# Shaping a nanobody against ribose 5-phosphate isomerase B

Ribose 5-phosphate isomerase B is a bacterial enzyme that interconverts ribose 5-phosphate and ribulose 5-phosphate. The site our nanobody addresses spans a helix face, neighbouring strands and several loops.

Target sequence: MIISIGSDHAGFKHKEEIKEILNKMGHKVLDMGTDNNDSCDYSVFAIKVAENVAMRLSDRGVLVCNTGIGMSIAANKVKGCYAALVRNNKDAFVSRHHNNSNIICFGAERNNPDEIKQMLEIWLNEEFDKGRHERRINLIKSYENNHFIGGSDE

Starting nanobody: QVQLVESGGRLVQTGGSLRLSCAASGDTFGIWVMGWFRQAPGKEREFVAAINWDNGDTYYADSVAGRFTISRDNAKNTVALQMNSLKPEDTAIYYCAAGSISRRLKFRAYWGQGTQVTVSS

Predicted structure:
């Protein structure tokens, strides 16, 4: 798969290790930054990754910040993105099977790269169950289509 | 605001080659990614190739890997798609796309109008 990845400064070291993990799994990684440990705004990278997924430039997205919470919030503002904050293998499994997540968020303070590798192996190989879960996701899609008001900067 | 203009689409024979070009103009300083999509009649638009504007890394759909090459000229904000060993299945309208952020941190996806590529058997 083609996977966009992003982090802020707190997630930078994890992001670089996750890129190697994903490459070893045979995935292609599009790195949106950050590219160093200097303090930066997590929302910039979250939205770049989410827009890549929404545009279908990438099949999936991976985001890392200190707790993962900010990444999840920012990514979910992009129409068509379903970002899941995960802490363990069960979260990774459920977010695919029930929520059809296309973006996964990690906290650098919460999980080490070995734990993240396990969660990514699950998340990248598990499929959406559909059924009643599809109906619930379609309600979210309906809300997005009827109530999403993009800004104008002209 | 970013404007994308494709050129180079035409009729070619199976096995032939074709080069598409896309020029970005306007407020282009915040481009982070550019790429190509295609849409055949009756099908959904599909990803073809992309280039990361910051580091130059390139990415391809499996259906075109090894046959197509994306390249860039940052000085002119132009991307090209070199298409070799063309097949009838490559027949589609090809769209240029870009992700850009303005100085006011406004994120936008931009699309060109498309250029027709037809591969005859």
């Amino acid at each position: 798969m083609i996977i966009s990845i992003g982090s802020d400064h707190a997630g930078f070291k994890h992001k670089e290790e996750i890129k190697e993990i994903l490459n070893k799994m045979g995935h292609k990684v599009l790195d949106m930054g950050t590219d160093n440990n200097d303090s930066c705004d997590y929302s910039v990278f979250a939205i770049k990754v989410a827009e890549n997924v929404a545009m279908r430039l990438s099949d999936r997205g991976v985001l890392v910040c200190n707790t993962g919470i900010g990444m999840s919030i920012a990514a979910n503002k992009v129409k068509g993105c379903y970002a899941a904050l995960v802490r363990n293998n069960k979260d990774a499994f459920v977010s695919r099977h029930h929520n059809n997540s296309n973006i996964i968020c990690f906290g650098a303070e919460r999980n080490n790269p070995d734990e993240i590798k396990q969660m990514l192996e699950i998340w990248l190989n598990e499929e959406f169950d559909k059924g009643r879960h599809e109906r619930r996701i379609n309600l979210i899609k309906s809300y997005e289509n009827n109530h999403f008001i993009g800004g104008s900067d002209e | 605001q970013v404007q994308l203009v494709e050129s180079g689409g035409r009729l070619v024979q199976t096995g032939g080659s074709l080069r598409l070009s896309c020029a970005a103009s306007g407020d282009t300083f915040g481009i982070w990614v550019m790429g190509w999509f295609r849409q055949a009649p009756g099908k959904e638009r599909e990803f073809v190739a992309a280039i990361n504007w910051d580091n130059g890394d390139t990415y391809y759909a499996d259906s075109v890997a090894g046959r197509f090459t994306i390249s860039r000229d940052n000085a002119k904000n132009t991307v090209a798609l070199q298409m070799n060993s063309l097949k009838p299945e490559d027949t589609a309208i090809y769209y240029c796309a870009a992700g850009s952020i303005s100085r006011r941190l406004k994120f936008r996806a931009y699309w060109g109008q498309g250029t027709q590529v037809t591969v005859s058997s």

Residues are numbered sequentially along each chain, not by an antibody scheme. Every structure and every shift in binding described here is computed, with nothing measured at the bench.

In the starting model, the nanobody's first binding loop, CDR1, sets W32 against the target helix around K48 and E51. CDR2 hydrogen-bonds to the target's backbone at V29 and D31, while CDR3 reaches target V44, I47, M55 and the C-terminal tail. The nanobody's framework takes part too: F37 and F47 lie against target L57, and E44 forms a salt bridge with target R56. This design is the first running best.

## Candidate 1: Y59R

With Y59R in CDR2, the nanobody is predicted to bind much more weakly. The tyrosine rests on target V29 and L30 and hydrogen-bonds to the V29 backbone, whereas the arginine variant has no reliable placement. A flexible, charged chain is probably a poor substitute for a flat ring on this strand. Y59 stays.

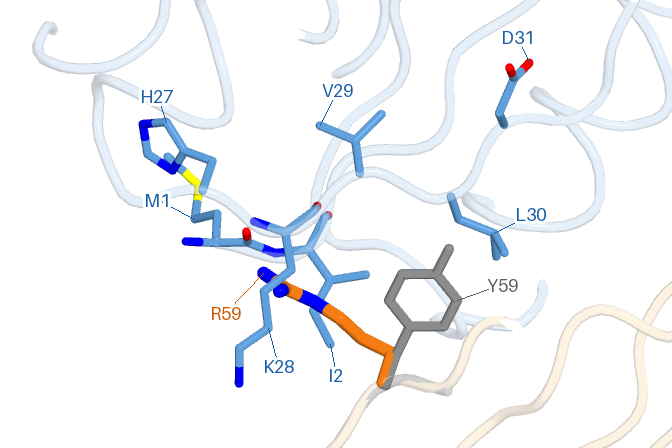
Y59R overlaid on the earlier pose near target K28, V29 and L30, with the old side chain gray, the new one orange and target residues blue. In every panel, a dashed line is a polar contact in that particular model; the description keeps to bonds found in a majority of the models.

## Candidate 2: D54Q

Computed binding goes up with D54Q, also in CDR2, and this becomes the running best. The aspartate only grazes target K48. The glutamine instead brushes target D31 and M32, and nanobody Y59 gains a contact with target K28. Removing a negative charge near the target's acidic D31 and D35 may help, as may glutamine's longer reach.

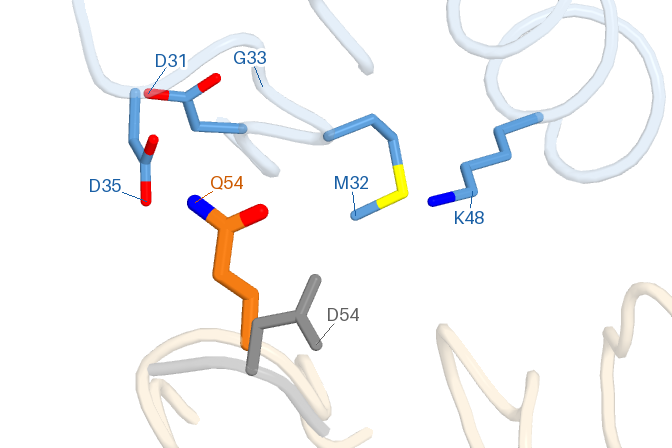
D54Q beside target D31, M32, D35 and K48.

## Candidate 3: N52F

Changing the nanobody's CDR2 by N52F makes predicted affinity decrease sharply. In the running best, this asparagine touches target L30 and hydrogen-bonds to the backbone of target D31. Phenylalanine's side chain cannot make that bond and needs far more room, either of which could explain why no convincing complex emerges.

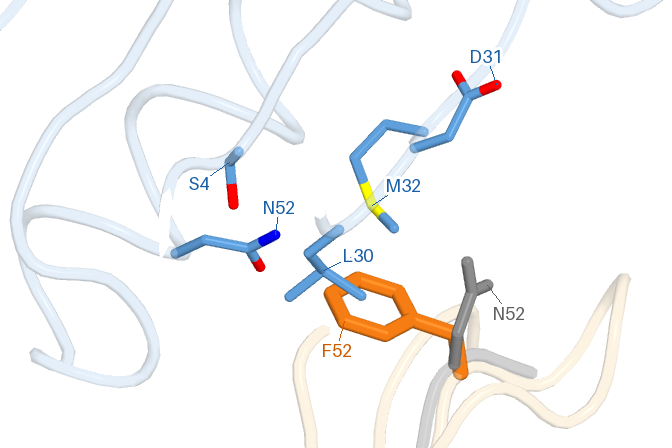
Nanobody N52F superimposed on the earlier pose, by target L30, D31 and M32.

## Candidate 4: V33N

V33N, in CDR1, sends computed binding far down. Valine sits against target L57, a natural pairing of hydrocarbon side chains, and with asparagine the nanobody's position becomes uncertain. The likely cost is that a polar amide must give up water to face a leucine side chain that offers no hydrogen bond in return.

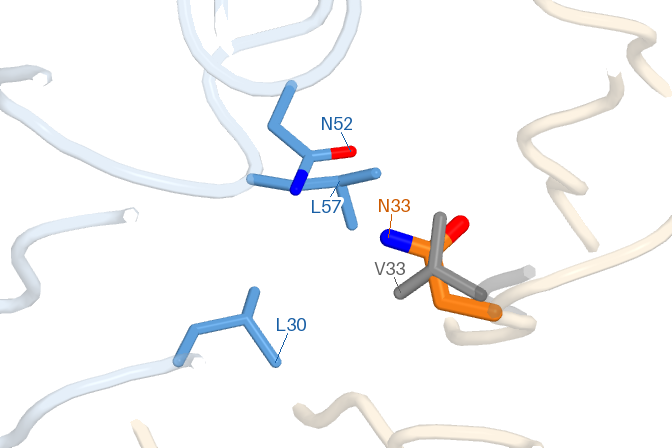
V33N placed on the earlier pose, with target L30, N52 and L57.

## Candidate 5: R108Y

The CDR3 variant R108Y is predicted to bind far more weakly. In the running best, the arginine lies along D153 in the target's tail and hydrogen-bonds to its backbone. The tyrosine variant yields no dependable arrangement. A rigid, neutral ring may be unable to follow this acidic tail as arginine does.

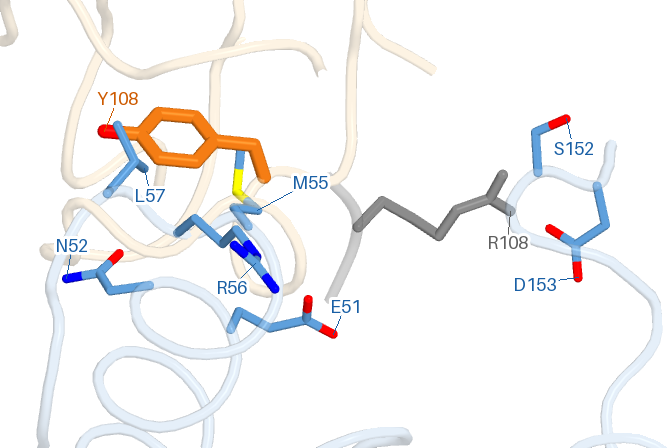
R108Y overlaid on the earlier pose, among target E51, M55, S152 and D153.

## Candidate 6: G35D

Predicted affinity decreases steeply with G35D, at the end of CDR1. Glycine makes only glancing contact with target L57, and the aspartate variant cannot be placed with confidence. Glycine's value here may be the space it leaves, since aspartate adds both bulk and charge beside a hydrophobic residue.

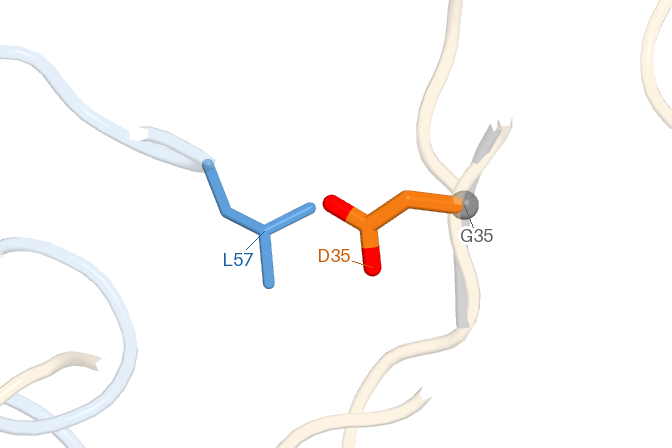
G35D superimposed on the earlier pose, next to target L57.

## Candidate 7: F107W

F107W enlarges an aromatic residue in CDR3, and computed binding goes down a long way. Phenylalanine covers V44 and I47 on the target helix, but with tryptophan the model settles on no clear binding mode. Both side chains are largely hydrophobic, so the size or shape of the double ring is the likelier problem.

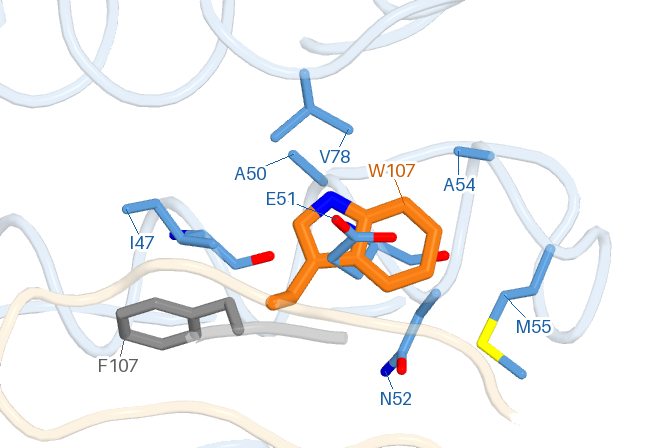
F107W set on the earlier pose, near target I47, E51 and M55.

## Candidate 8: W32D

With W32D in CDR1, the design is predicted to bind much more weakly. Tryptophan spreads across target M32, K48 and E51 and hydrogen-bonds to target N52. The aspartate variant has no trustworthy fit. Although it could in principle pair with K48, it presumably gives up too much surface and brings a negative charge close to E51.

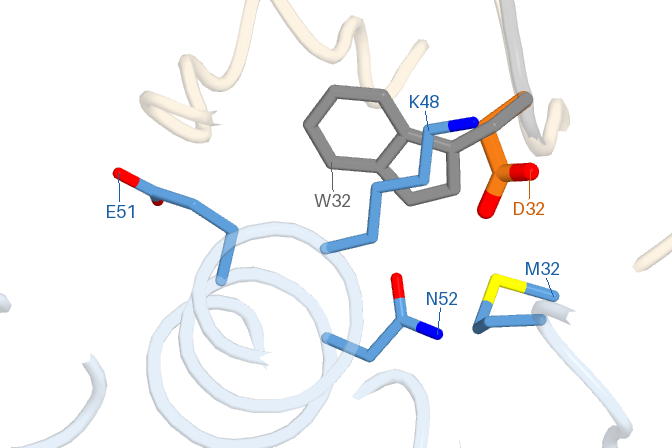
W32D overlaid on the earlier pose, with target M32, K48, E51 and N52.

## Candidate 9: A98M and F107I

A98M and F107I arrive together in CDR3, and predicted affinity increases. Both join D54Q in the running best.

Nanobody A98 lightly touches target M55, while the methionine replacing it keeps no consistent target contact. Isoleucine at 107 meets target V44 and I47 just as phenylalanine did, so this patch can accommodate a branched aliphatic side chain. Elsewhere, nanobody A50 comes to rest on target L57. Neither change is tested alone, so the gain belongs to the pair.

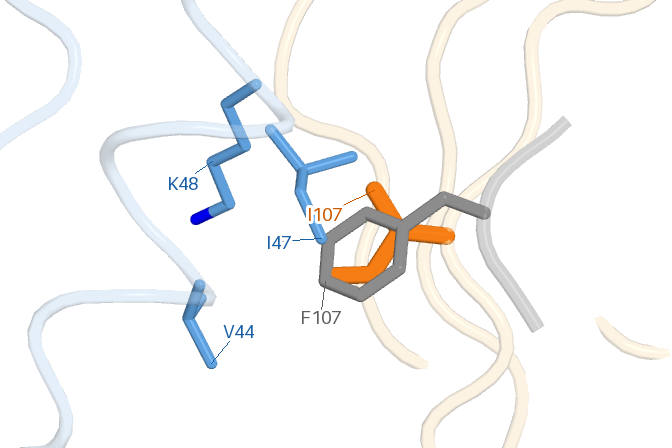
F107I beside target V44, I47 and K48.

## Candidate 10: A50R

Computed binding drops heavily when A50R is made in the nanobody's CDR2. Alanine's methyl group fits against target L57, and the arginine variant lacks a well-defined position. Nanobody V33, F37 and F47 already surround that leucine, which probably leaves little room or water for a long, charged side chain.

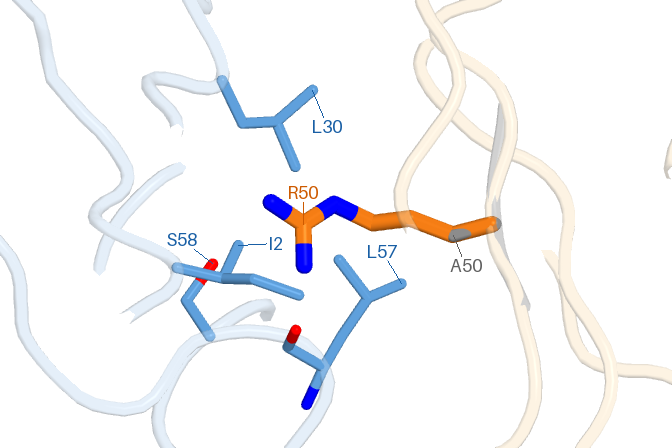
A50R placed on the earlier pose, among target I2, L30, L57 and S58.

## Candidate 11: W32Y

W32Y swaps one aromatic for another in CDR1, and predicted affinity decreases greatly. Tryptophan's contacts with target M32, K48, E51 and N52 give way to an uncertain complex. Tyrosine also has a ring and a hydrogen-bond donor, so together with W32D this suggests that the site depends on tryptophan's particular breadth and geometry.

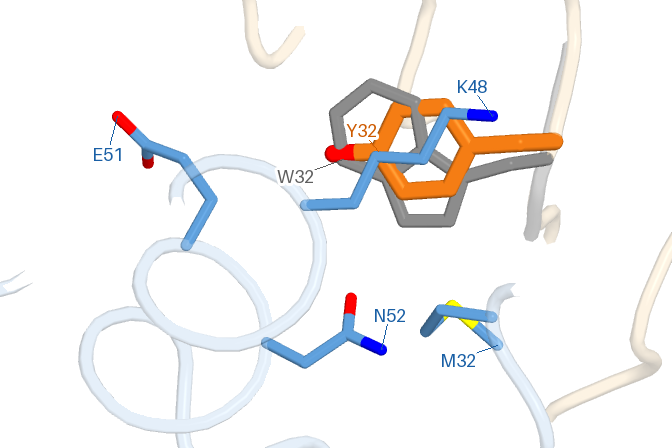
W32Y with target M32, K48, E51 and N52.

## Candidate 12: N52P

A nanobody carrying N52P in CDR2 is predicted to bind far more weakly. The asparagine contacts target L30 and bonds to the D31 backbone, while the proline variant finds no credible placement. Like phenylalanine earlier, proline has no side-chain group to make that hydrogen bond, and its constrained backbone may also distort the loop.

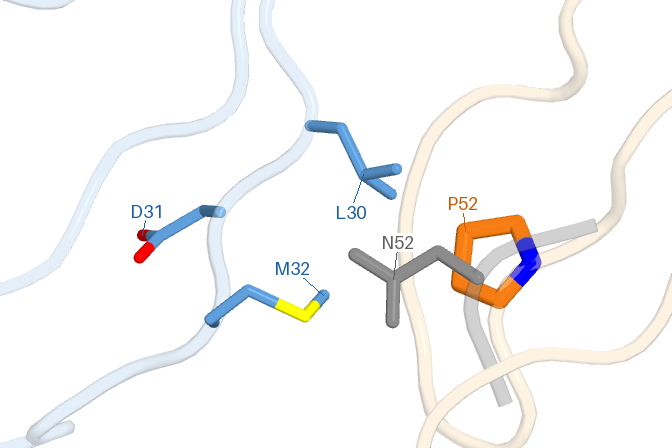
Nanobody N52P superimposed on the earlier pose, by target L30, D31 and M32.

## Candidate 13: I101V

I101V trims a carbon from a CDR3 side chain, and the design is predicted to bind more tightly. The change is carried into the running best. Isoleucine presses against target K48, whereas valine only skims it. The contacts do not explain the gain, though a smaller residue might let the loop sit more comfortably.

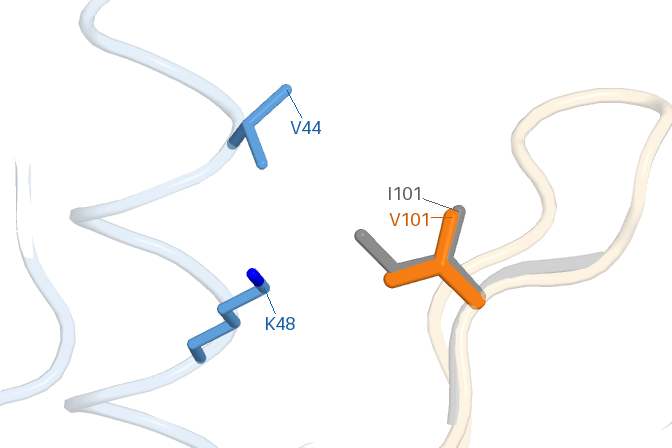
I101V near target V44 and K48.

## Candidate 14: R108Y

R108Y returns on the updated running best, and computed binding again goes down sharply. The arginine now hydrogen-bonds to the backbone of target G151, and the tyrosine variant once more leaves the complex unresolved. Arginine's partner in the tail varies between models, which suggests that reach and charge matter more than one exact bond.

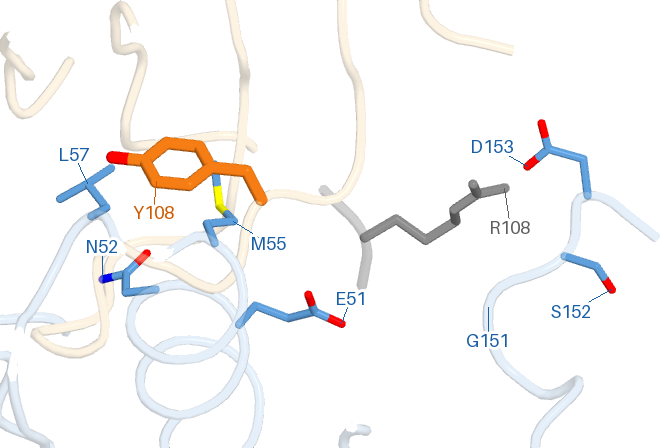
R108Y overlaid on the earlier pose, with target M55, G151, S152 and D153.

## Candidate 15: Y59H and R108I

Combining Y59H in CDR2 with R108I in CDR3 brings a large decrease in predicted affinity. In the running best, Y59 lies across target I2, K28, V29 and L30 and bonds to the V29 backbone, while R108 bonds to the backbone of target G151. The variant's contacts cannot be read reliably. Histidine offers less surface and isoleucine has no polar tip, so either or both could be responsible.

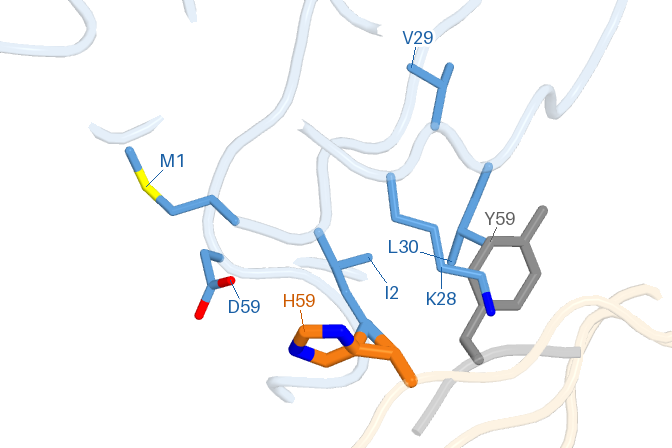
Y59H beside target I2, K28, V29 and L30.

## Candidate 16: A97P

With A97P at the base of CDR3, the nanobody is predicted to bind much more weakly. Alanine only just reaches target M55, and the proline variant has no secure placement. So faint a contact hardly explains the loss. Proline may instead disturb the nanobody strand that leads into the loop.

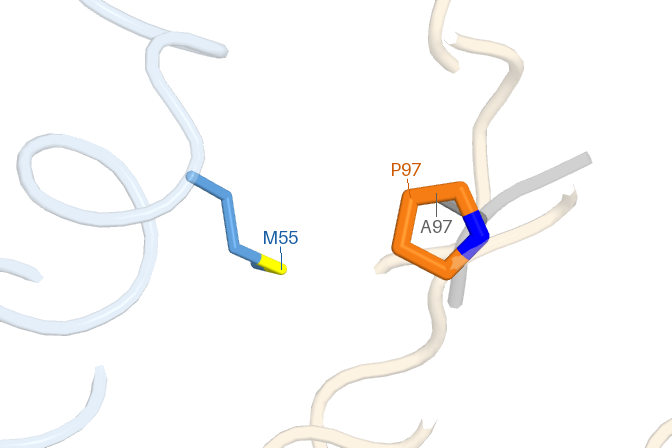
A97P set on the earlier pose, next to target M55.

## The final design

The overall best is candidate 13, which carries D54Q, A98M, I101V and F107I. It is predicted to bind much more tightly than the starting nanobody, and its interface is modelled with confidence.

Final sequence: QVQLVESGGRLVQTGGSLRLSCAASGDTFGIWVMGWFRQAPGKEREFVAAINWQNGDTYYADSVAGRFTISRDNAKNTVALQMNSLKPEDTAIYYCAMGSVSRRLKIRAYWGQGTQVTVSS

In this model, nanobody Q54 hydrogen-bonds to target D35, and framework residues F37 and W111 join A109 against target M55.

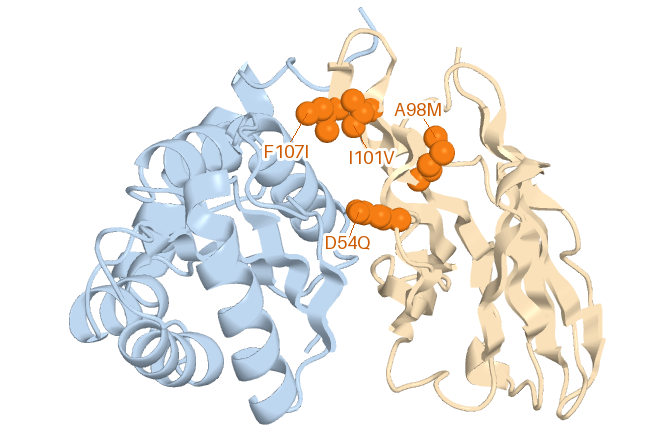
The final complex, with the target pale blue, the nanobody pale orange and the side chains that differ from the start as orange spheres.

## What this target wants from a binder

The predictions favor a snug, nonpolar setting for target L57, built from nanobody V33, F37, F47 and A50, with glycine at 35 leaving room. Beside it, nanobody E44 keeps its salt bridge to target R56, although no candidate tests the framework contacts.

On the target helix, they favor tryptophan at nanobody position 32 and a medium-sized hydrophobic residue at 107. The best model has isoleucine there, alongside methionine at 98 and the compact valine at 101.

Along the target's strand and loops, they favor nanobody side chains that can donate hydrogen bonds: N52 and Y59 to the strand's backbone, neutral Q54 to target D35, and a long, positive R108 to the tail.

The changes to avoid, by these predictions, are polar or charged groups around target L57, tryptophan's bulk at nanobody 107, proline at 52 or 97, and replacements that disturb the hydrogen bonds of nanobody W32, N52, Y59 or R108, even one as mild-looking as W32Y.